# Fitting antibody loops to a NIPSNAP domain

The site on this NIPSNAP domain-containing protein from Actinomycetes posed a mixed chemical problem. Its helices and strands displayed aromatic and aliphatic side chains among arginines and acids, so an antibody Fv had to cover nonpolar surface while leaving each charge either a partner or access to water. Every structure and outcome here reflects a computed view of the interface, not a laboratory measurement.

Target sequence: MIHELREYRALPGRAEDLHRRFADDTLALFAEFGLQVEGFWHEAGNRARIVYLLAFPDLEAADAHWARFQADPRWRALKARTESDGPLISEIRSTFLITPAYARS

Starting Fv: VH: QVQLVQSGAEVKKPGSSVKVSCKASGGTSSAVAISWVRQAPGQGLEYLGYIDLYDGKTNYNEKFKGRVTITADKSTSTAYMELSSLRSEDTAVYYCARALWDPEGDIITIDVWGQGTMVTVSS VL: DVVMTQSPLSLPVTLGQPASISCRSSQSLNELIPGFSLNWFQQRPGQSPRRLIYKTYLRSSGVPDRFSGSGSGTDFTLKISRVEAEDVGVYYCMQSEEFPLTFGQGTKLEIK

Backbone model:
Amino acid sequence: MIHELREYRALPGRAEDLHRRFADDTLALFAEFGLQVEGFWHEAGNRARIVYLLAFPDLEAADAHWARFQADPRWRALKARTESDGPLISEIRSTFLITPAYARS
Amino acid sequence: QVQLVQSGAEVKKPGSSVKVSCKASGGTSSAVAISWVRQAPGQGLEYLGYIDLYDGKTNYNEKFKGRVTITADKSTSTAYMELSSLRSEDTAVYYCARALWDPEGDIITIDVWGQGTMVTVSS
Amino acid sequence: DVVMTQSPLSLPVTLGQPASISCRSSQSLNELIPGFSLNWFQQRPGQSPRRLIYKTYLRSSGVPDRFSGSGSGTDFTLKISRVEAEDVGVYYCMQSEEFPLTFGQGTKLEIK
């Protein structure tokens, strides 16, 4: 089991567009493609900063699931449509996390 | 699991064209992008360009100034690279490679390479 | 174009000893997703390149843990903790921050 922490910062004035895309479309697509969301938050007092946690069996599975998602015509059309007036996101951080032995249940 | 299999070696005369094929098989490769990279004998790697298999969008290294054309057949998961007006300095091994990128960004990696196709241009 | 500069270009190493290869970019690789655009490839004699490291530090499937990547901004490093005979070949860094994708010159690793 490996986790991926993703941290987004929305461009000025685009935070609600980004939240809407996640709420209306993206999270459902994530579920379909095996991008298993274990937590989804925005920073307290800052809706422009979104943080979420994904779980995968291993890094190879993570790469395969992301490849299938990024190639999907529905996602590609959604991204093109929602970003027709410019990008929504100014910065992304992605960190892969491994549970150390002492923290395993 | 993803494999890229290229067409066989070619010997060409200066001024002619060559078309190399690259067939992707296994996994979900039919919806990815294919990059082309070449390596002259004893030299490093030089990027030619890519094609996005979803929408057919291409991007070419400007150093080749309209001599390179990259196409694809989505139904067979096959990409093609054609290099025209061949010169002796175009003698190289030509590789195709699967390109992937982050869905929110346009950052590309190359993860799987074909076996290479030797193109020899000799007078 | 972003220029990738590797050093050393030739790296003779005694079996079992560590090796380190440096890669420097002519501009920062910190645009949308910092470090995502830096990759390392190994090309064994007579073979196609294979990806070793992507996103600066992630090992591709099947790559031994004696290979590690690090760096940020313009300076990146590939390390081999204990060189084995199968590690002979040429190592390339590559950036994908800006089109066209560009490679370092290559570092030839040999057993002395």

Numbering is sequential along each chain rather than by an antibody scheme. Binder residues are marked VH or VL, and all others belong to the target.

At the start, CDR-H3 reached between the target's helices and strands, CDR-H1 and CDR-H2 lay along the helical surface, and VL met the strand around I92 and the helix around D63.

## VH A31V

The first candidate enlarged VH A31, a CDR-H1 residue resting against target A71, to valine. It was predicted to be a better binder and became the best design so far. The valine made no steady contact, although neighbouring VH V32 now touched A71 and VH W101 left R76. These contacts did not explain the gain.

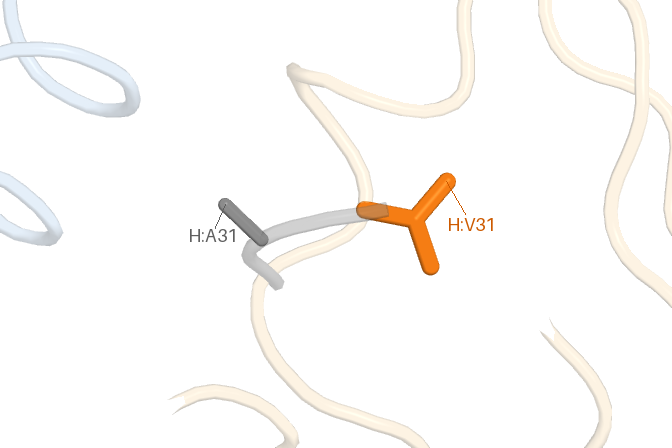
VH A31V is shown with the old binder laid onto the new pose, the old side chain gray and the new one orange, and no target residue (blue in other close-ups) near enough to draw. Dashes in these pictures mark polar contacts in a single prediction; only those that persist from model to model count as bonds in the text.

## VH W101L, VH P103S and VL L58F

In CDR-H3, VH W101 touched target Q70, and VH P103 nestled among W66, F69, Q70 and W75. VL L58 in CDR-L2 covered target L59 and F96. The predicted change in binding was a large decrease, and the candidate was dropped. No reliable pose emerged. Serine may have been too polar and flexible for the aromatic cluster, but the mutations could not be separated.

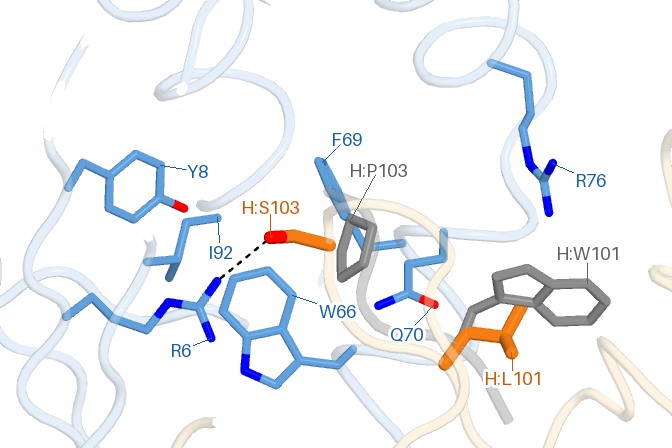
VH P103S and VH W101L are shown with target W66, F69, Q70 and R76.

## VH D52Q and VH E104M

Both mutations removed acids. VH D52 in CDR-H2 paired with target R76, while VH E104 in CDR-H3 paired with R21 and lay against W75, I89 and I92. Predicted binding went down sharply, and neither was kept. The complex could not be modelled with confidence. Losing both salt bridges was a plausible cause, though they need not have mattered equally.

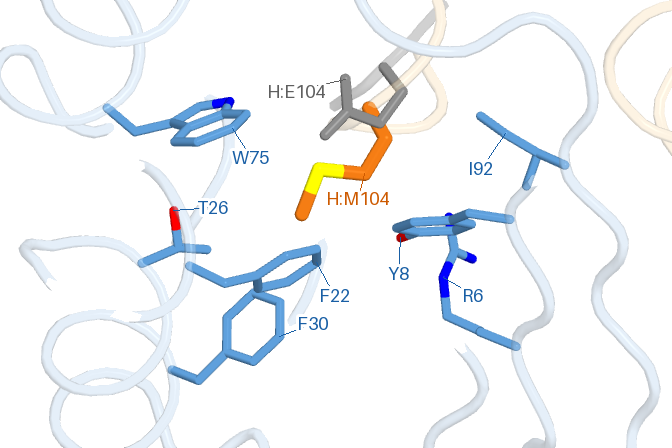
VH E104M is shown with target Y8, F22, F30, W75 and I92.

## VL K55R, VL Y57D and VL R59K

In CDR-L2, VL K55 grazed target F96, VL Y57 hydrogen-bonded to the F96 backbone, and VL R59 grazed target L59. The candidate was modelled as a worse binder and set aside. VL R55 gained a salt bridge to E4, a hydrogen bond to S94 and closer contact with F96, while VL K59 changed little and VL D57 disengaged. The lost tyrosine contact may have outweighed the new polar bonds, which must repay the cost of shedding water.

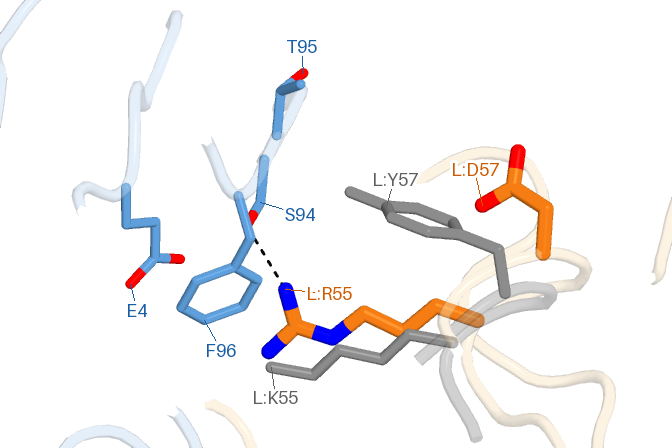
VL K55R and VL Y57D are shown with target E4, S94, T95 and F96.

## VH E104D, VL L32H, VL I33L and VL L58W

This candidate shortened the acid paired with target R21 and enlarged the leucine against L59 and F96. In CDR-L1, VL L32 had touched I89, E91 and I92, with a backbone hydrogen bond to I92, which VL I33 also contacted. The computed change in binding was a steep decrease, and the set was discarded. With no dependable pose, shorter reach and steric crowding remained only guesses at the cause.

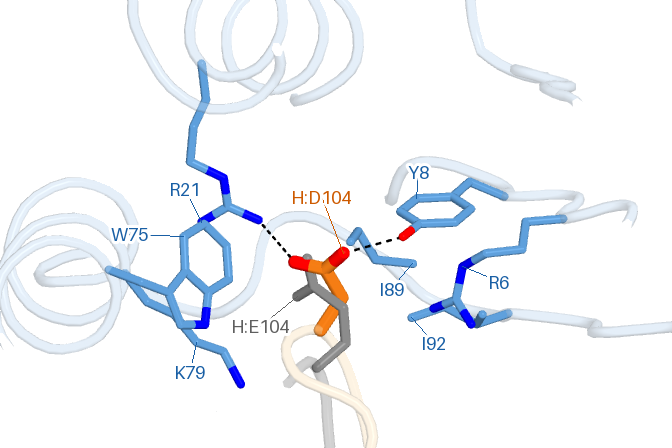
VH E104D is shown with target R21, W75, K79, I89 and I92.

## VL L32R and VL F36N

Two nonpolar CDR-L1 residues became polar: VL L32, against target I89, E91 and I92, and VL F36, against S94. Predicted binding stayed about level, so the best design so far stood. The arginine only brushed E91 and I92, the asparagine found no steady partner, and VH W101 and VH P103 lost Q70. This suggested that the two original side chains contributed little, or that their loss was offset.

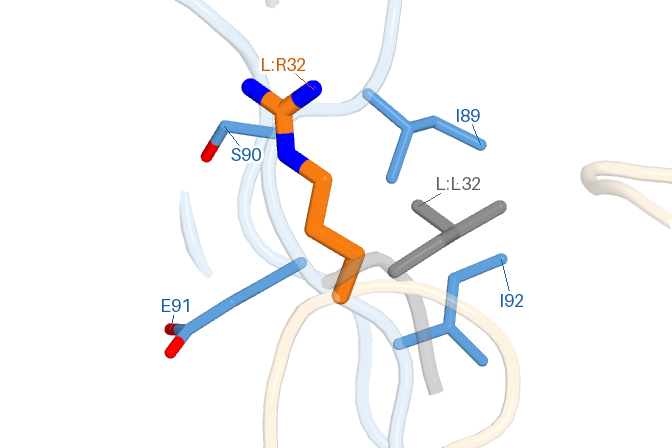
VL L32R is shown with target I89, S90, E91 and I92.

## VH P103F

Phenylalanine replaced the proline seated among target W66, F69, Q70 and W75. The result was predicted to be a worse binder, and proline stayed. The new ring kept the aromatic contacts and reached R6, Y8 and F30, but both it and VH W101 lost Q70. Proline's compact shape and constrained backbone probably suited this loop better than added surface did.

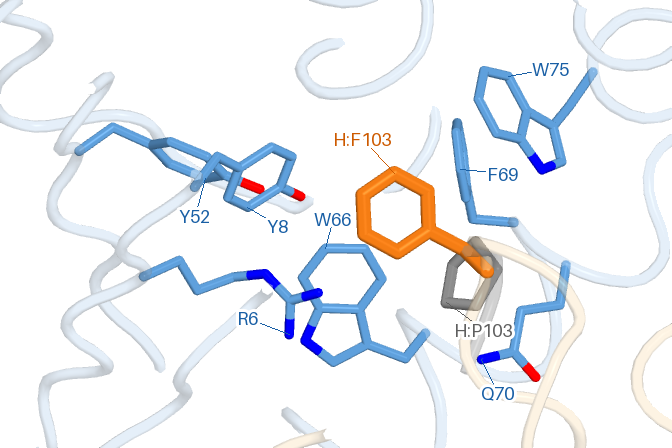
VH P103F is shown with target R6, Y8, W66, F69, Q70 and W75.

## VH D52T, VH E104M and VL Y54F

These mutations removed the acids paired with target R76 and R21, along with the hydroxyl of framework residue VL Y54, which hydrogen-bonded to D63. The expected change in binding was a large decrease, and none was retained. VH T52 lost contact, VH M104 settled against Y8, F30 and W75, and VL F54 shifted to target L59. The new nonpolar contacts apparently could not replace the combined polar ones.

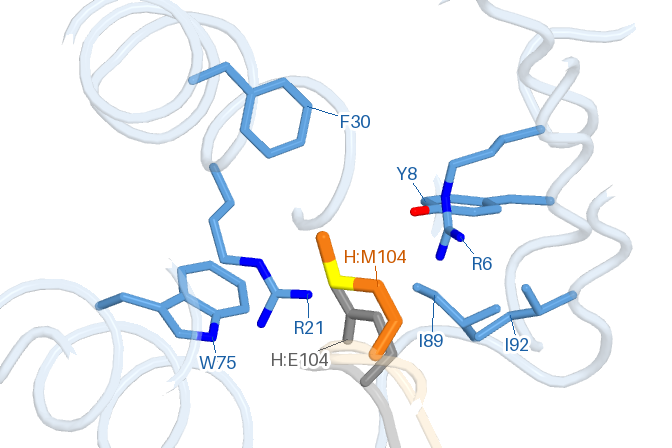
VH E104M is shown with target Y8, R21, F30 and W75.

## VH W101L, VH P103F, VL E31K and VL I33S

VH W101 touched target Q70 and VH P103 the aromatic cluster, while VL E31 skimmed S90 and VL I33 leaned on I92. Modelled binding went down, and the candidate was dropped. VH L101 kept Q70, VH F103 lay among the aromatics, VL S33 bonded to the S94 backbone, and VL K31 disengaged. VH D102 lost R6, and VH E104 traded R21 for K79, suggesting that CDR-H3 had been displaced, perhaps by the larger ring.

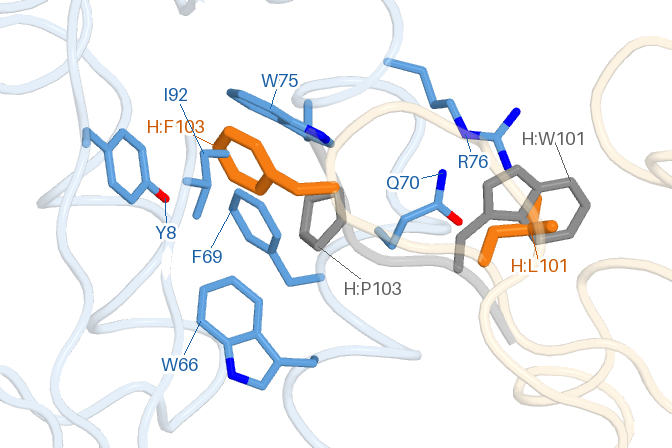
VH P103F and VH W101L are shown with target Y8, W66, F69, Q70 and W75.

## VH D102N, VL P34A, VL F36R and VL Y54I

VH D102 formed a salt bridge with target R6. VL P34 lightly touched E91, I92 and R93, VL F36 met S94, and VL Y54 bonded to D63. The candidate was computed to be a worse binder and was not kept. VL A34 gained a backbone hydrogen bond to I92, but VH N102 merely brushed Q70, and VL R36 and VL I54 had no steady partners. The lost links to R6 and D63 were plausible contributors.

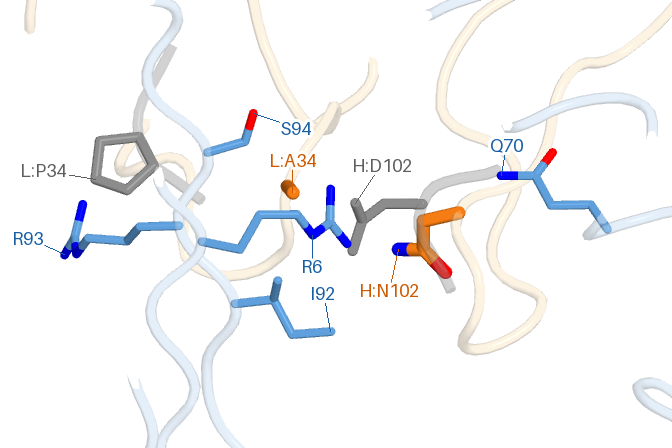
VL P34A and VH D102N are shown with target R6, Q70, I92, R93 and S94, with the old binder laid onto the new pose.

## VH D52R

This mutation reversed the charge of the residue paired with target R76. Predicted binding fell, and aspartate stayed. The arginine made no steady contact. Elsewhere, VH Y54 moved from P73 to A71, VH E104 gained a salt bridge to K79, and VL Y54 lost its hydrogen bond to D63. Together with the earlier glutamine and threonine candidates, this suggested a preference for an acid opposite R76.

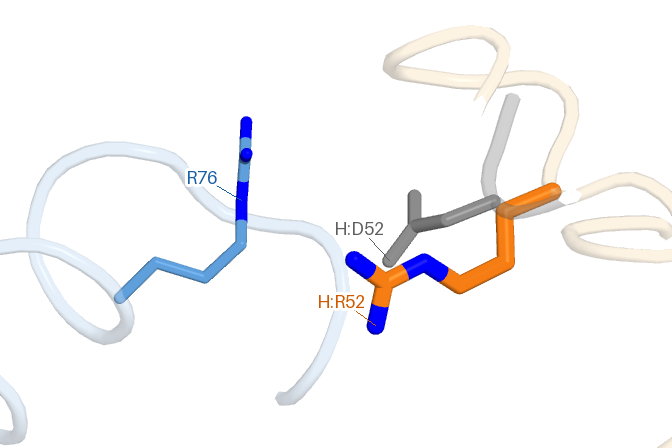
VH D52R is shown with target R76.

## VL N30D

VL N30 in CDR-L1 had no steady target contact before becoming aspartate. The predicted change in binding was an increase, and the mutation was carried forward. The aspartate also stayed clear of the target, while VH Y54 shifted from P73 to A71. The contacts offered no explanation, though loop shape or longer-range electrostatics might have contributed.

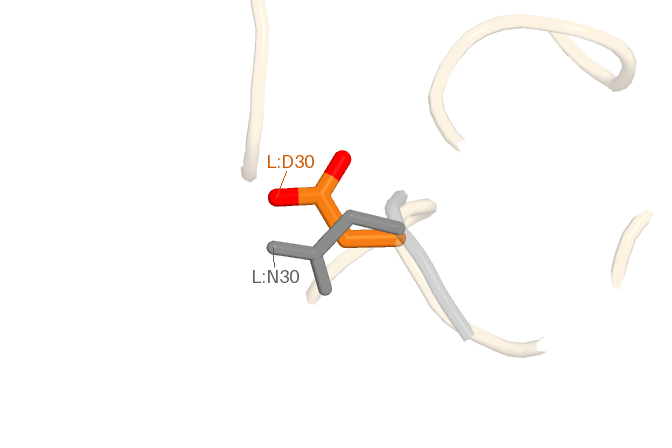
VL N30D is shown with no target residue near enough to draw.

## VH V32Y, VH G105F and VL L32R

VH V32 touched target A67 and A71, VH G105 in CDR-H3 had no steady contact, and VL L32 covered I89, E91 and I92. The candidate was modelled as a better binder and became the best design so far. VH Y32 kept both alanines, and VH F105 took over the surface the leucine had covered. VL R32 retained the backbone bond to I92, and VH E104 gained one to K79. Covering the isoleucines from CDR-H3 may have helped, although no candidate isolated that mutation.

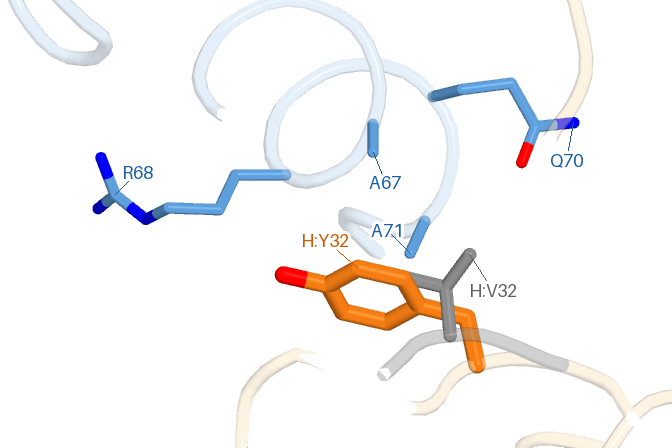
VH V32Y is shown with target A67, R68, Q70 and A71.

## VH S29F, VH L100R, VH D102E and VH T109F

VH L100 grazed target A67 and VH D102 paired with R6, while VH S29 and VH T109 made no steady contact. Predicted binding went up, and all four mutations were kept. VH R100 lay along A67 and formed a salt bridge with D63, VH E102 preserved the pairing with R6, and VH V31 now engaged A67, Q70 and A71. Neither phenylalanine engaged the target. The new charge pair was a plausible reason, but indirect effects could not be excluded.

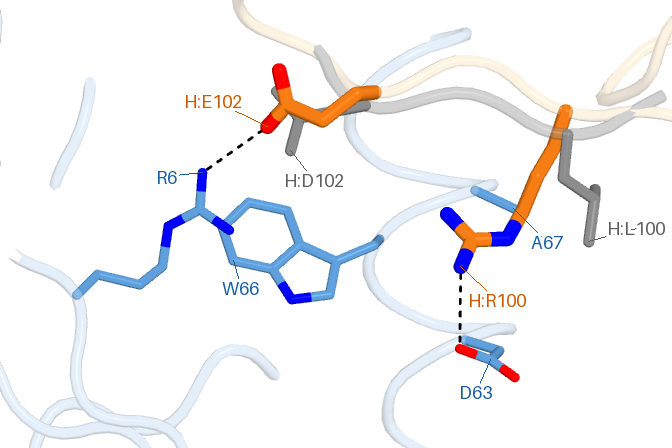
VH L100R and VH D102E are shown with target R6, D63, W66 and A67.

## VH W101Y and VL I33A

Smaller side chains replaced VH W101, against target Q70, and VL I33, against I92. The computed change in binding was essentially none, and the pair was not adopted. Tyrosine kept Q70, while alanine only skimmed I92. VL Y54 picked up target L59, and VL K55 approached the like-charged R6. Either both positions tolerated trimming or opposing effects cancelled.

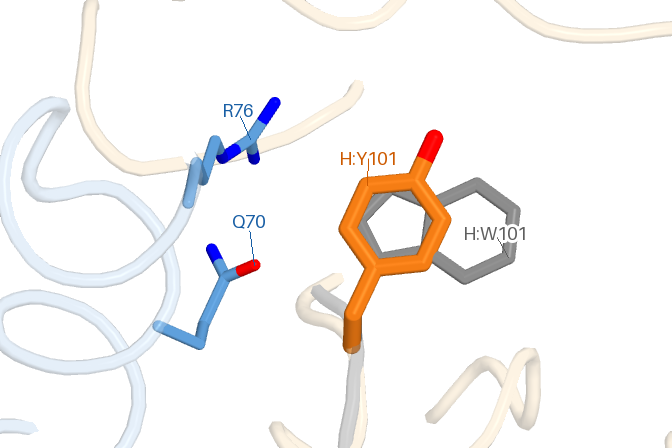
VH W101Y is shown with target Q70 and R76.

## VH Y54W and VH W101Y

VH Y54 in CDR-H2 rested on target P73 and R76, and VH W101 on Q70. This candidate was predicted to be a worse binder and was dropped. Both new rings kept the same partners, but framework residue VL R51 lost a salt bridge to D63. Since VH W101Y had appeared in a neutral pair, suspicion fell on the bulkier VH W54, though its contacts did not explain the decline.

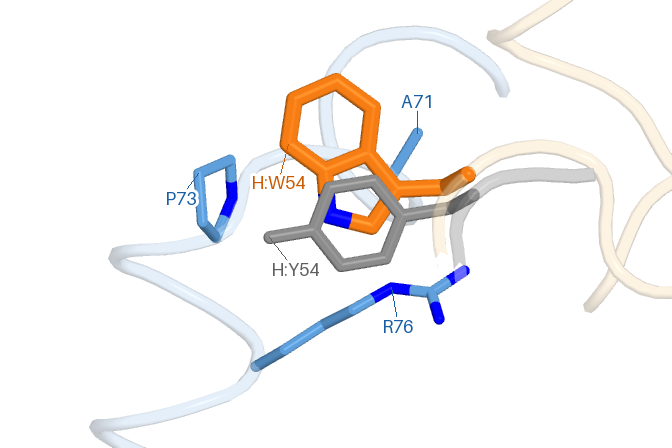
VH Y54W is shown with target A71, P73 and R76.

## VH L53P and VL I33A

VH L53 in CDR-H2 had no steady contact, and VL I33 leaned on target I92. Modelled binding went up, and both mutations joined the best design so far. Proline stayed off the target and alanine only brushed I92, while VL Y54 again reached target L59 and VL K55 neared R6. The same shifts had accompanied a neutral result, so proline may have helped by stiffening CDR-H2, but it was never tested alone.

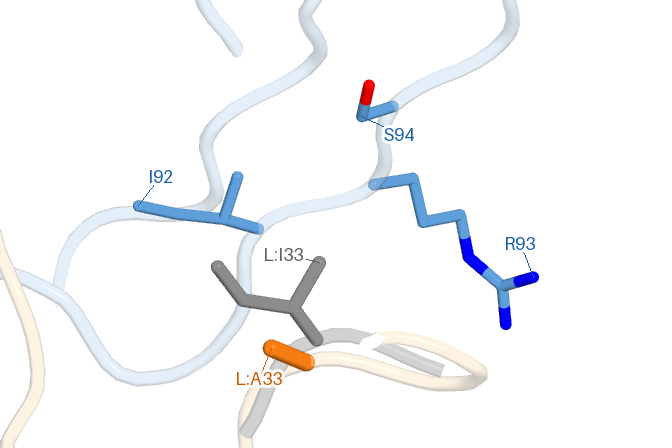
VL I33A is shown with target I92, R93 and S94.

## VH E104Y and VL S61F

VH E104 paired with target R21 and touched Y8, W75, I89 and I92, but sat near the like-charged E83. VL S61 in CDR-L2 grazed E60. The predicted change in binding was negligible, and neither mutation was kept. VH Y104 preserved the nonpolar contacts and hydrogen-bonded to Y8, and VL F61 lay against E60. VH F105 lost I89 and VL R51 lost D63. The R21 salt bridge therefore seemed replaceable, at least in this combination.

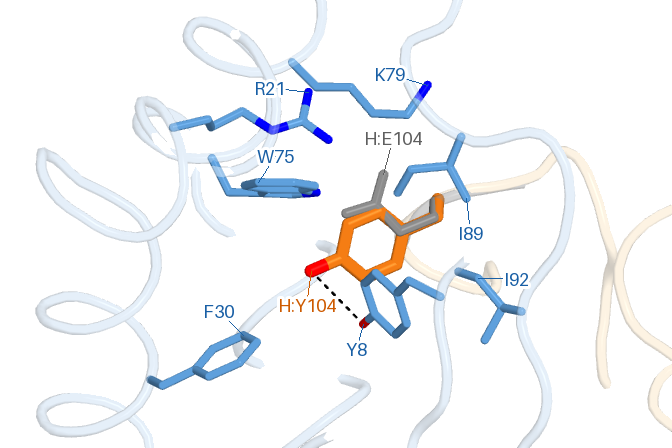
VH E104Y is shown with target Y8, R21, W75, K79, I89 and I92.

## The accumulated mutations

The best design overall carried VH S29F, A31V, V32Y, L53P, L100R, D102E, G105F and T109F, with VL N30D, L32R and I33A. It was predicted to bind far better than the start, and its interface was modelled with confidence.

Final Fv: VH: QVQLVQSGAEVKKPGSSVKVSCKASGGTFSVYAISWVRQAPGQGLEYLGYIDPYDGKTNYNEKFKGRVTITADKSTSTAYMELSSLRSEDTAVYYCARARWEPEFDIIFIDVWGQGTMVTVSS VL: DVVMTQSPLSLPVTLGQPASISCRSSQSLDERAPGFSLNWFQQRPGQSPRRLIYKTYLRSSGVPDRFSGSGSGTDFTLKISRVEAEDVGVYYCMQSEEFPLTFGQGTKLEIK

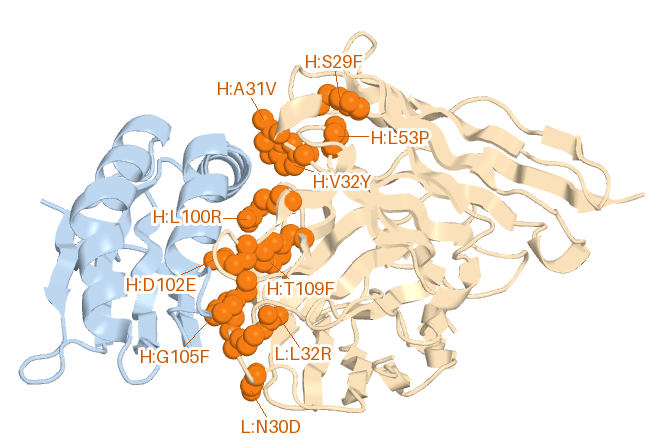
The whole final complex is shown with the target pale blue, the binder pale orange and the side chains that differ from the start as orange spheres.

## What this target wants from a binder

The predictions favored a CDR-H3 that combined close nonpolar fit with complementary charges. A compact proline at VH 103 sat among target W66, F69 and W75, and phenylalanine at VH 105 covered I89 and I92. Arginine at VH 100 met D63, and an acid at VH 102 met R6. VH 104 accepted glutamate or tyrosine, both long side chains with polar tips, whereas methionine and aspartate appeared only in combinations that fared much worse.

Around that core, the favored designs kept an acid at VH 52 opposite R76 and tyrosine at VH 54 beside P73, with VH V31 and VH Y32 on the alanine-bearing helix. VL Y54 and VL Y57 hydrogen-bonded to D63 and the F96 backbone, and VL L58 covered target L59 and F96. CDR-L1 held I92 through a backbone bond and allowed more side-chain variety.

The predictions argued most directly against a positive charge at VH 52 and a bulky ring at VH 103, and more loosely against removing several polar partners together. Extra contacts alone were a poor guide, since some candidates added them and declined, while others improved through residues that had no steady contact with the target.